# A minibinder against a YdhG-like domain

Let's begin with a tryptophan. It sits on a loop of our target, a YdhG-like domain-containing protein, and the first helix of a 79-residue minibinder lies against its ring. Every structure here is computed, and every change in binding is a prediction rather than a measurement.

The target: MAQHFDNVDEYIASFPAEVQGTLQEIRRRCHEAVPESGEVISYGIPTITLNGKYVVYFAGWAHHISVYPVPAGDEAFEAAIAPYRAAKGTLKFPLGKPVPYELIEKTAARLAAGRRGPQPPSDTQDGGR

The starting binder: LKEANLSEDSKEELREVYERYKGNYELLLKVAFAVYLFQYYDIKEPDKQFEAYRKDRKRILREMKPILEKKLGVKVIEN

The two are predicted to dock like this:
Amino acid sequence: MAQHFDNVDEYIASFPAEVQGTLQEIRRRCHEAVPESGEVISYGIPTITLNGKYVVYFAGWAHHISVYPVPAGDEAFEAAIAPYRAAKGTLKFPLGKPVPYELIEKTAARLAAGRRGPQPPSDTQDGGR
Amino acid sequence: LKEANLSEDSKEELREVYERYKGNYELLLKVAFAVYLFQYYDIKEPDKQFEAYRKDRKRILREMKPILEKKLGVKVIEN
């Protein structure tokens, strides 16, 4: 049974083996999209960080994977994510279908681009771990 | 914390949060809170926007519990 997790490794290990592979690939793609990024658990959810900012969250559920939040993009990007937009800030990817890792990578890159600039480092309290 | 009208996709995700974390009251409501905010609000800076609730966990739990119970038709057990 899933309980509190201190890190992304423990979070992923709590899932069935085939879901672990999916989550690890999403994790890898997000780090590729956000160079020099770190990771934490924020509000119980794996979170990719950069310069103290929480850039993208990804979570595994019983029947799907979710990515939060949803960045703004051009017409092509909006069309590409439209089948997966489940809510204002949620992209939902069913586990019974191929996961579009390249789209997730583009999503993470857009989120990171929206956070670039001079900002002070974030506090790592509730939002960090 | 505003009570939103949720799509069936959004309610289903909250139901999955409930089923996964219902054995841990504080964690359940904390995860549900974050997921709910992403569903309903245009959250682009979660490190800043979630921090506003950081020092008032009681309010988060108090407000999120009835929302989750109403939306899912469940009882959240404090343990």

That tryptophan is the target's W61. The binder's helix 2 runs past target Y43 and Y68 to the loop around K88, and its helix 3 reaches target Y54 and R115. We compare each design with the best so far, which we call the working design.

## Along the binder's helices

Should E13R, Q39V and K44G be adopted, the target is predicted to be held more tightly. Binder E13 hydrogen-bonds to target W61, S66 and Y68, whereas arginine lies against the like-charged target K92. V39 still touches target A87 but lacks the backbone bond to K88, and G44 gives up a hydrogen bond to target V70. The binder shifts, bringing its V31 onto target G44 and I45. The local losses don't explain the gain, and we can't credit any one mutation. All three enter the working design.

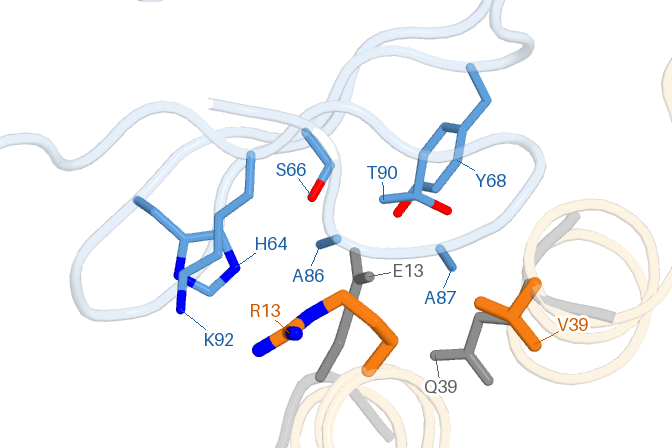
E13R and Q39V near target Y68, A87 and K92, with old side chains gray, new ones orange and target residues blue. The close-ups each come from a single predicted structure, whose polar contacts are dashed; the discussion ignores those that don't recur across predictions.

Here's the takeaway for E16F, F38Q and R57K: predicted binding deteriorates sharply. Binder F38 nestles against target Y57, Y68 and P69; glutamine instead meets A87 and T90, in a different pose. F16 spreads over the target's W61 loop, and position 57 has little contact either way. Losing the aromatic packing at 38 is a plausible cause, and we keep none of these.

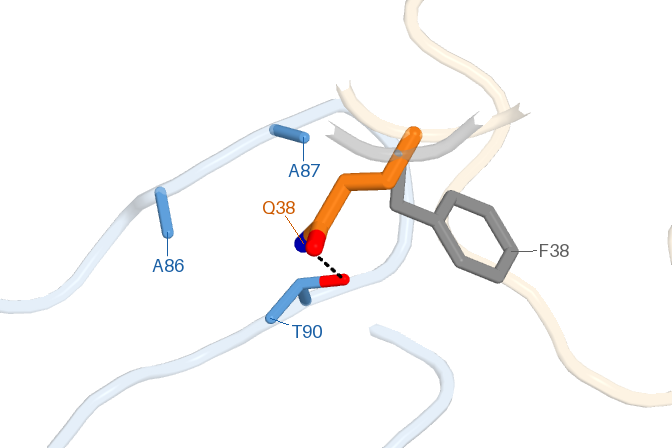
F38Q near target A86, A87 and T90, with the old binder laid onto the new pose.

Against the target, V31Y, Y41E and R57D make for a far worse binder in the prediction. Binder V31 rests on target G44 and I45, while the other two positions only graze the target. Tyrosine may be too bulky at 31, but this binder can't be placed reliably, so that remains a guess.

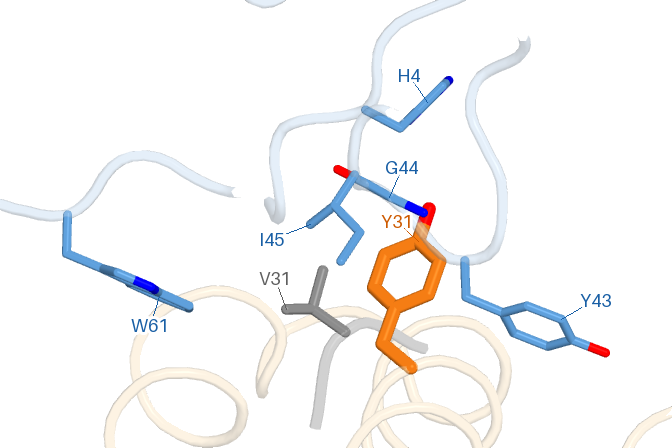
V31Y beside target Y43, G44, I45 and W61.

Relative to the working design, R13E, V39Q and Y40V strengthen the modelled association. The first two restore starting residues, and binder E13 regains its hydrogen bonds to target W61, S66 and Y68. As the pose shifts, binder D9 and E12 form salt bridges with target K92, which suggests that acid suits this patch. Q39 stays on target A87, while position 40 loses a backbone bond to target K88. We carry all three forward, unable to separate their effects.

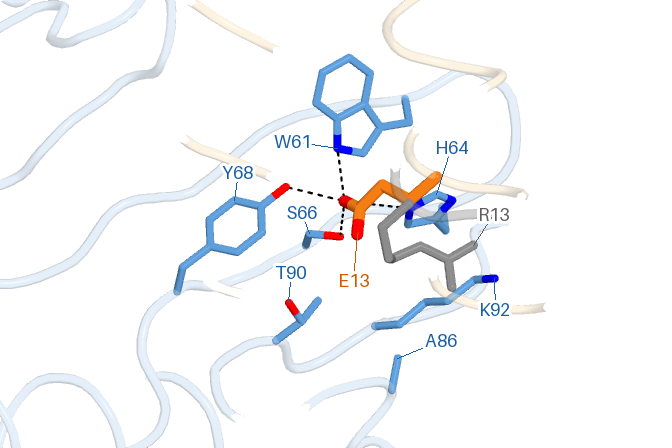
R13E among target W61, S66, Y68 and K92.

## Around target Y54 and Y43

Grafting P46I onto the working design improves its predicted grip. The proline, early in binder helix 3, has no lasting contact at this stage, and isoleucine only brushes target Y54 and P69. Elsewhere, binder D9, E16 and V31 gain packing while E13 and F38 lose some. Perhaps replacing the rigid proline lets the helices settle differently. I46 joins the working design.

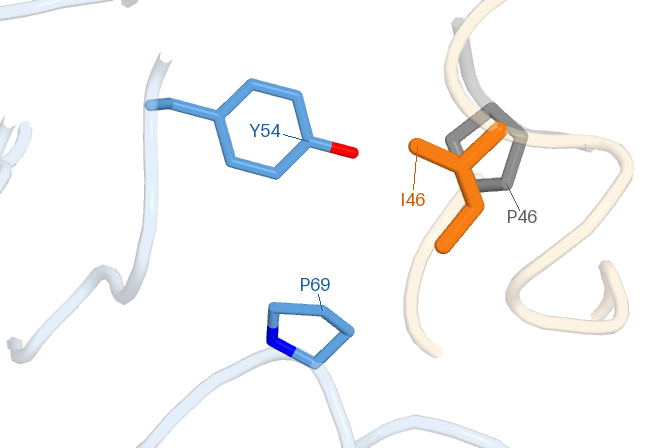
P46I near target Y54 and P69.

Should K30Y, V40Y and Y53I be adopted, we expect the target to be held more weakly. Binder K30 and Y53 both lean on target Y43, and their replacements hardly reach it. V40, whose backbone now bonds to target K88, loses that bond as tyrosine. Either loss could matter, and the working design stands.

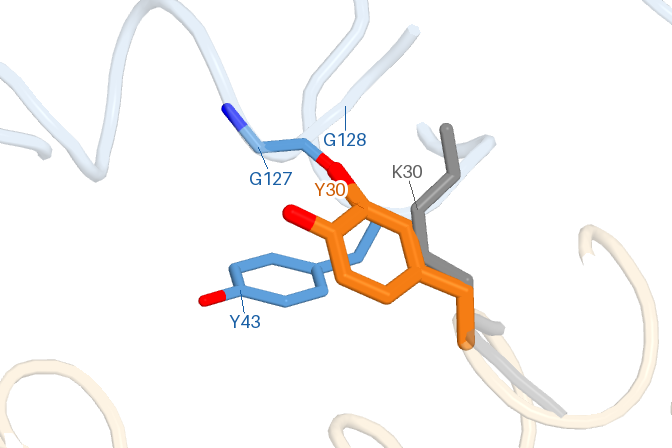
K30Y with target Y43, G127 and G128.

The takeaway for E51L is that computed binding holds about steady. Neither side chain engages the target from this spot on helix 3, so we keep the glutamate.

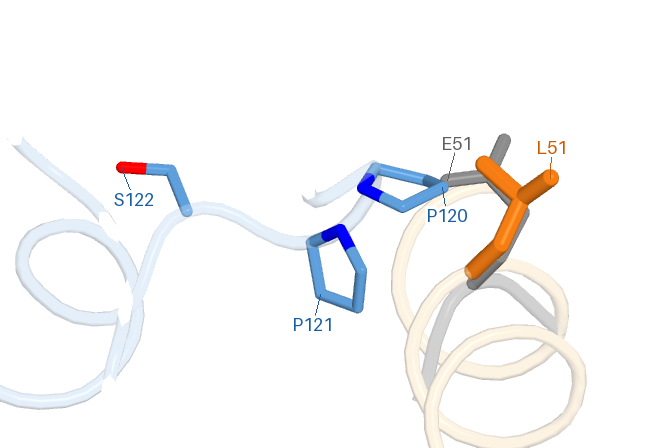
E51L with target P120, P121 and S122.

## The surface around target Y68

D9M, F38V and I43L make for what is predicted to be a much worse binder. M9 abandons the salt bridge to target K92. V38 still touches target Y57 and Y68 but loses P69 and the backbone bond to G89. L43 reaches further than isoleucine, adding target V55, L111 and R115, yet that extra packing apparently can't cover the losses.

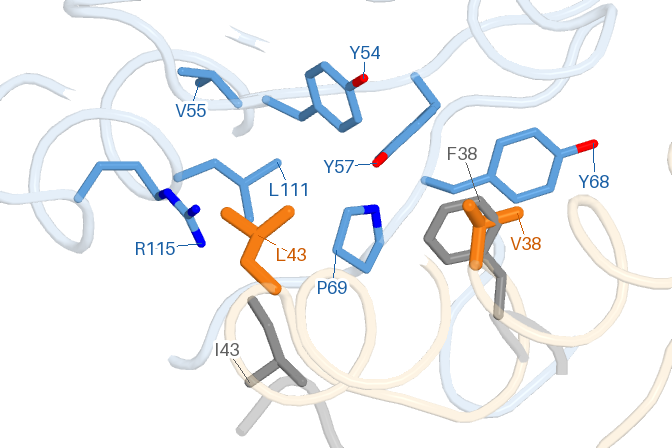
F38V and I43L among target Y57, Y68, P69 and L111.

Relative to the working design, E13W greatly weakens the predicted association. The glutamate hydrogen-bonds to target W61, H64, S66 and Y68. Tryptophan keeps only the bond to H64, although it packs broadly, out to target T90 and K92. Since this mutation comes alone, we can infer that a compact hydrogen-bond acceptor suits this polar cluster much better than a large ring.

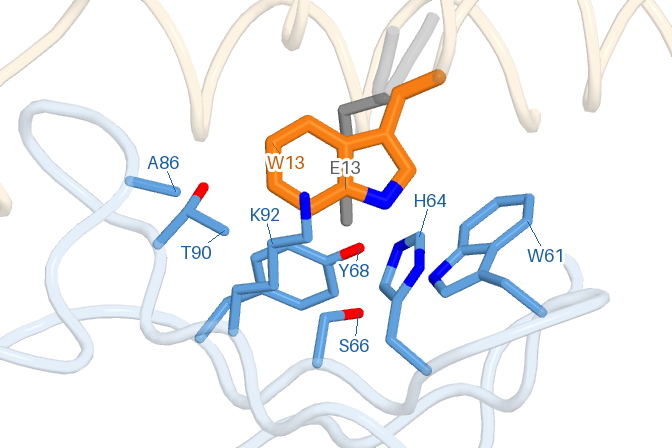
E13W among target W61, H64, S66, Y68 and K92.

## Toward the ends of the target chain

Grafting R54W onto the working design leaves its modelled grip about the same. Arginine skims target Y43, P121 and S122, while tryptophan settles on D123 and T124 in the target's tail. Other contacts lapse, including binder D42's salt bridge with target K88, so gains and losses may cancel. R54 stays.

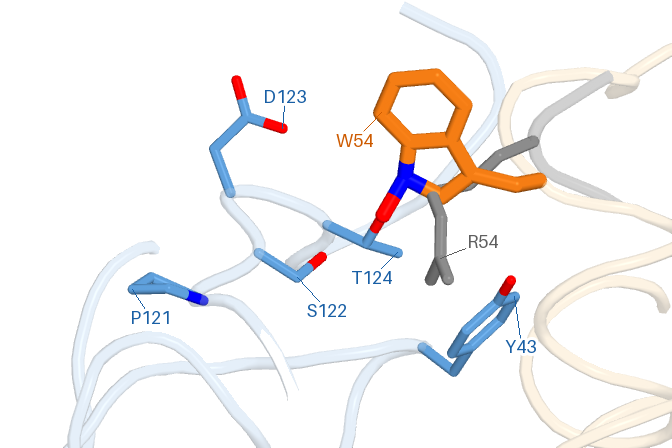
R54W near target Y43, S122, D123 and T124.

Should N24L be adopted, the target is expected to be held far more weakly. Binder N24 sits in the loop between helices 1 and 2 and touches target A2; with leucine, no dependable pose emerges. That small contact hardly explains the drop. Asparagine often supports turns and caps helices, so its role may be to shape the binder itself.

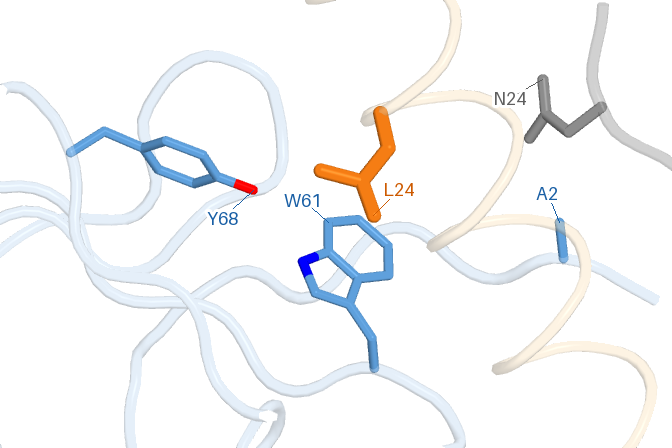
N24L laid onto the earlier design's pose, with target A2, W61 and Y68.

Here's the takeaway for Q39A, F50I and R54E: computed binding deteriorates. Alanine can't make binder Q39's hydrogen bond to target T90. Binder F50 spans target Y43, Y54 and Y57, whereas isoleucine reaches only Y54. Position 54 of the binder is marginal before and after, so the first two mutations are the likelier causes.

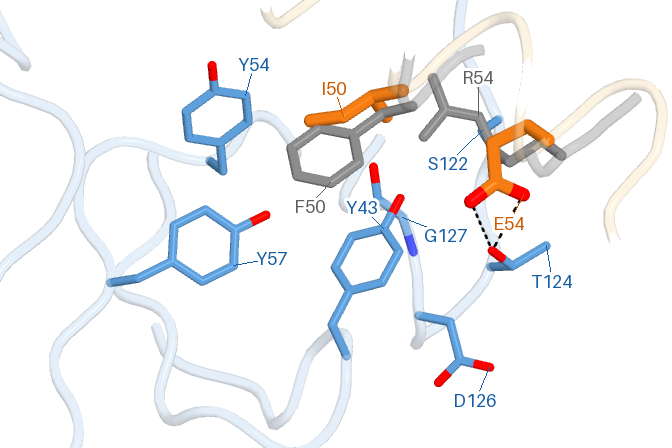
F50I and R54E near target Y43, Y54, Y57 and S122.

Against the target, I77P makes for an essentially unchanged binder in the prediction. This loop position near the binder's end has no persistent contact as either residue, and we leave it as isoleucine.

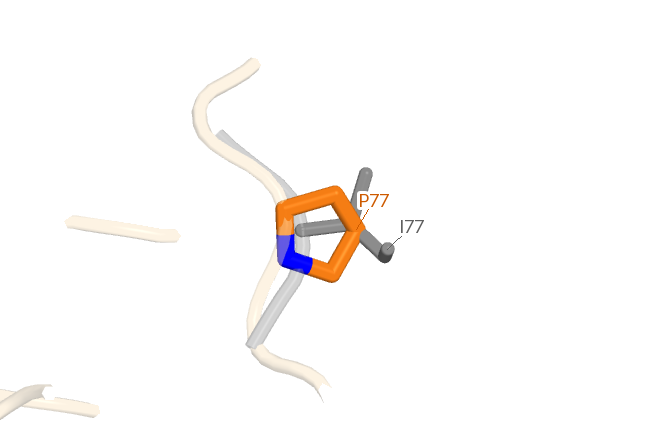
I77P, with no target residue close enough to be drawn.

## The loops around target A62 and A87

Relative to the working design, D9W, E16H and D47M weaken the computed association severely. W9 lies against target K92 but can't form aspartate's salt bridge. M47 gives up both a salt bridge to target R115 and a hydrogen bond to Y54. H16 keeps its hold on target W61 and the backbone of A62, with less packing. Removing acids that face positive charges may explain the result, though no mutation is isolated.

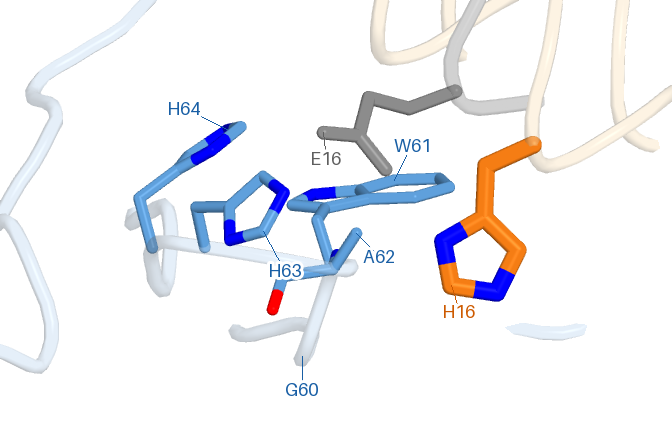
E16H beside target W61, A62 and H64.

Grafting Q39L onto the working design loosens its predicted grip. Leucine rests on target A87 just as glutamine does, but has no amide to hydrogen-bond with T90. The backbone of binder F38 picks up a bond to target T90, apparently without making up the difference.

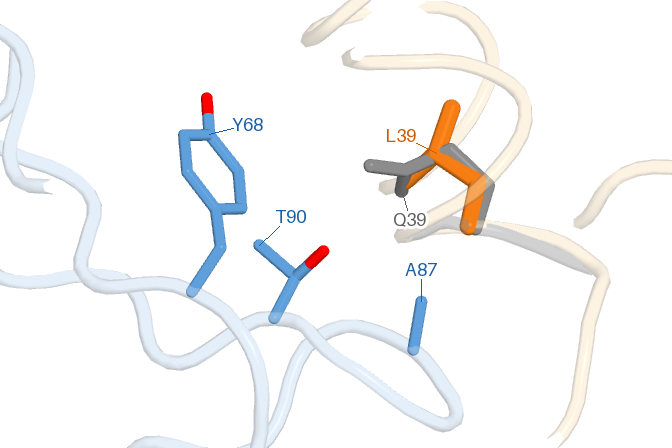
Q39L with target Y68, A87 and T90.

Should Q39L be adopted along with I43E and R54K, the target is predicted to be held more weakly. Position 39 again loses its bond to target T90. Binder I43 sits against target P69, a nonpolar contact that glutamate doesn't keep, and K54 remains peripheral. Since Q39L is unfavorable alone, we can't tell what the others cost.

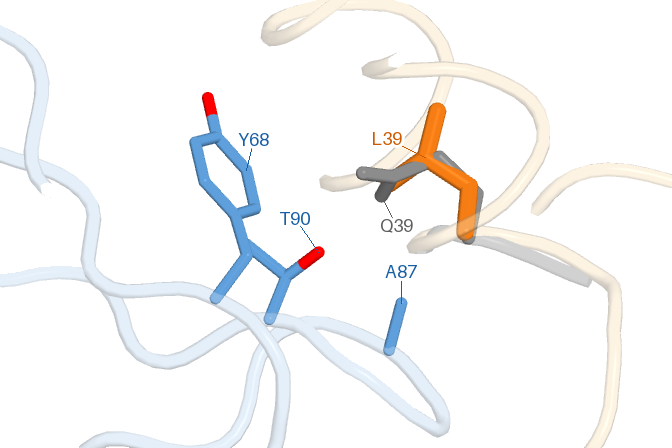
Q39L beside target Y68, A87 and T90.

The takeaway for E12Y is that modelled binding holds roughly steady. The binder trades a salt bridge with target K92 for packing on target H64. Binder D9 still pairs with that lysine, which may make the trade affordable. We keep E12.

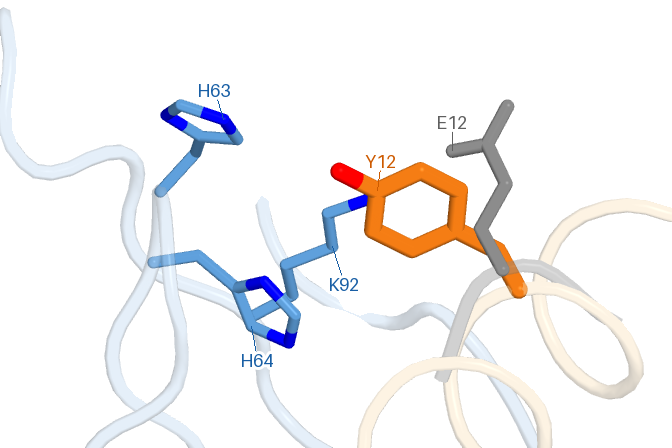
E12Y near target H63, H64 and K92.

## The whole interface

The best design overall carries Y40V, K44G and P46I. It is predicted to bind far better than the start, and its interface is modelled with confidence.

Its sequence: LKEANLSEDSKEELREVYERYKGNYELLLKVAFAVYLFQVYDIGEIDKQFEAYRKDRKRILREMKPILEKKLGVKVIEN

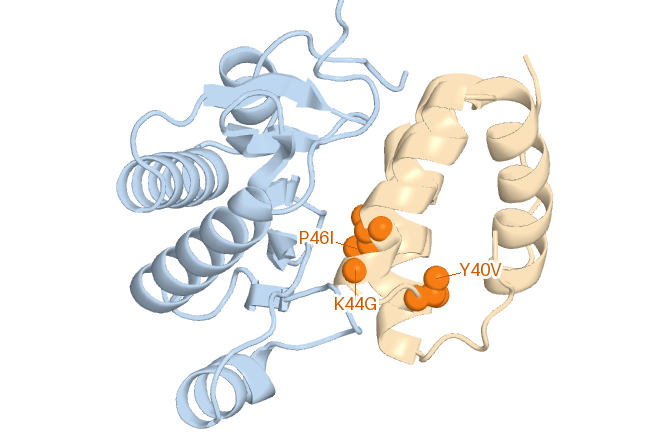
The final complex, with the target pale blue, the binder pale orange and side chains that differ from the start as orange spheres.

So what does this target want? On binder helix 1, the predictions favor E13 in the polar cluster of target W61, H64, S66 and Y68, with binder E16, V17, R20 and Y21 gathered around the tryptophan. Arginine at 13 appears in an improved design, but only alongside other mutations and in a shifted pose. The predictions also favor a polar glutamine at binder position 39, asparagine in the loop at 24, and isoleucine over proline at 46.

The evidence from combined mutations is less direct. It favors aromatic rings at binder positions 38 and 50 against the target's tyrosines, acids at 9 and 47 opposite target K92 and R115, and binder K30 and Y53 against target Y43. Binder V40 and G44 come with predicted gains but are never tested alone, while positions 12, 51, 54 and 77 tolerate the single mutations tried.

What the predictions advise us to avoid is shrinking those aromatic rings, or exchanging well-placed polar side chains for hydrophobic bulk, even when the larger residue touches more of the target.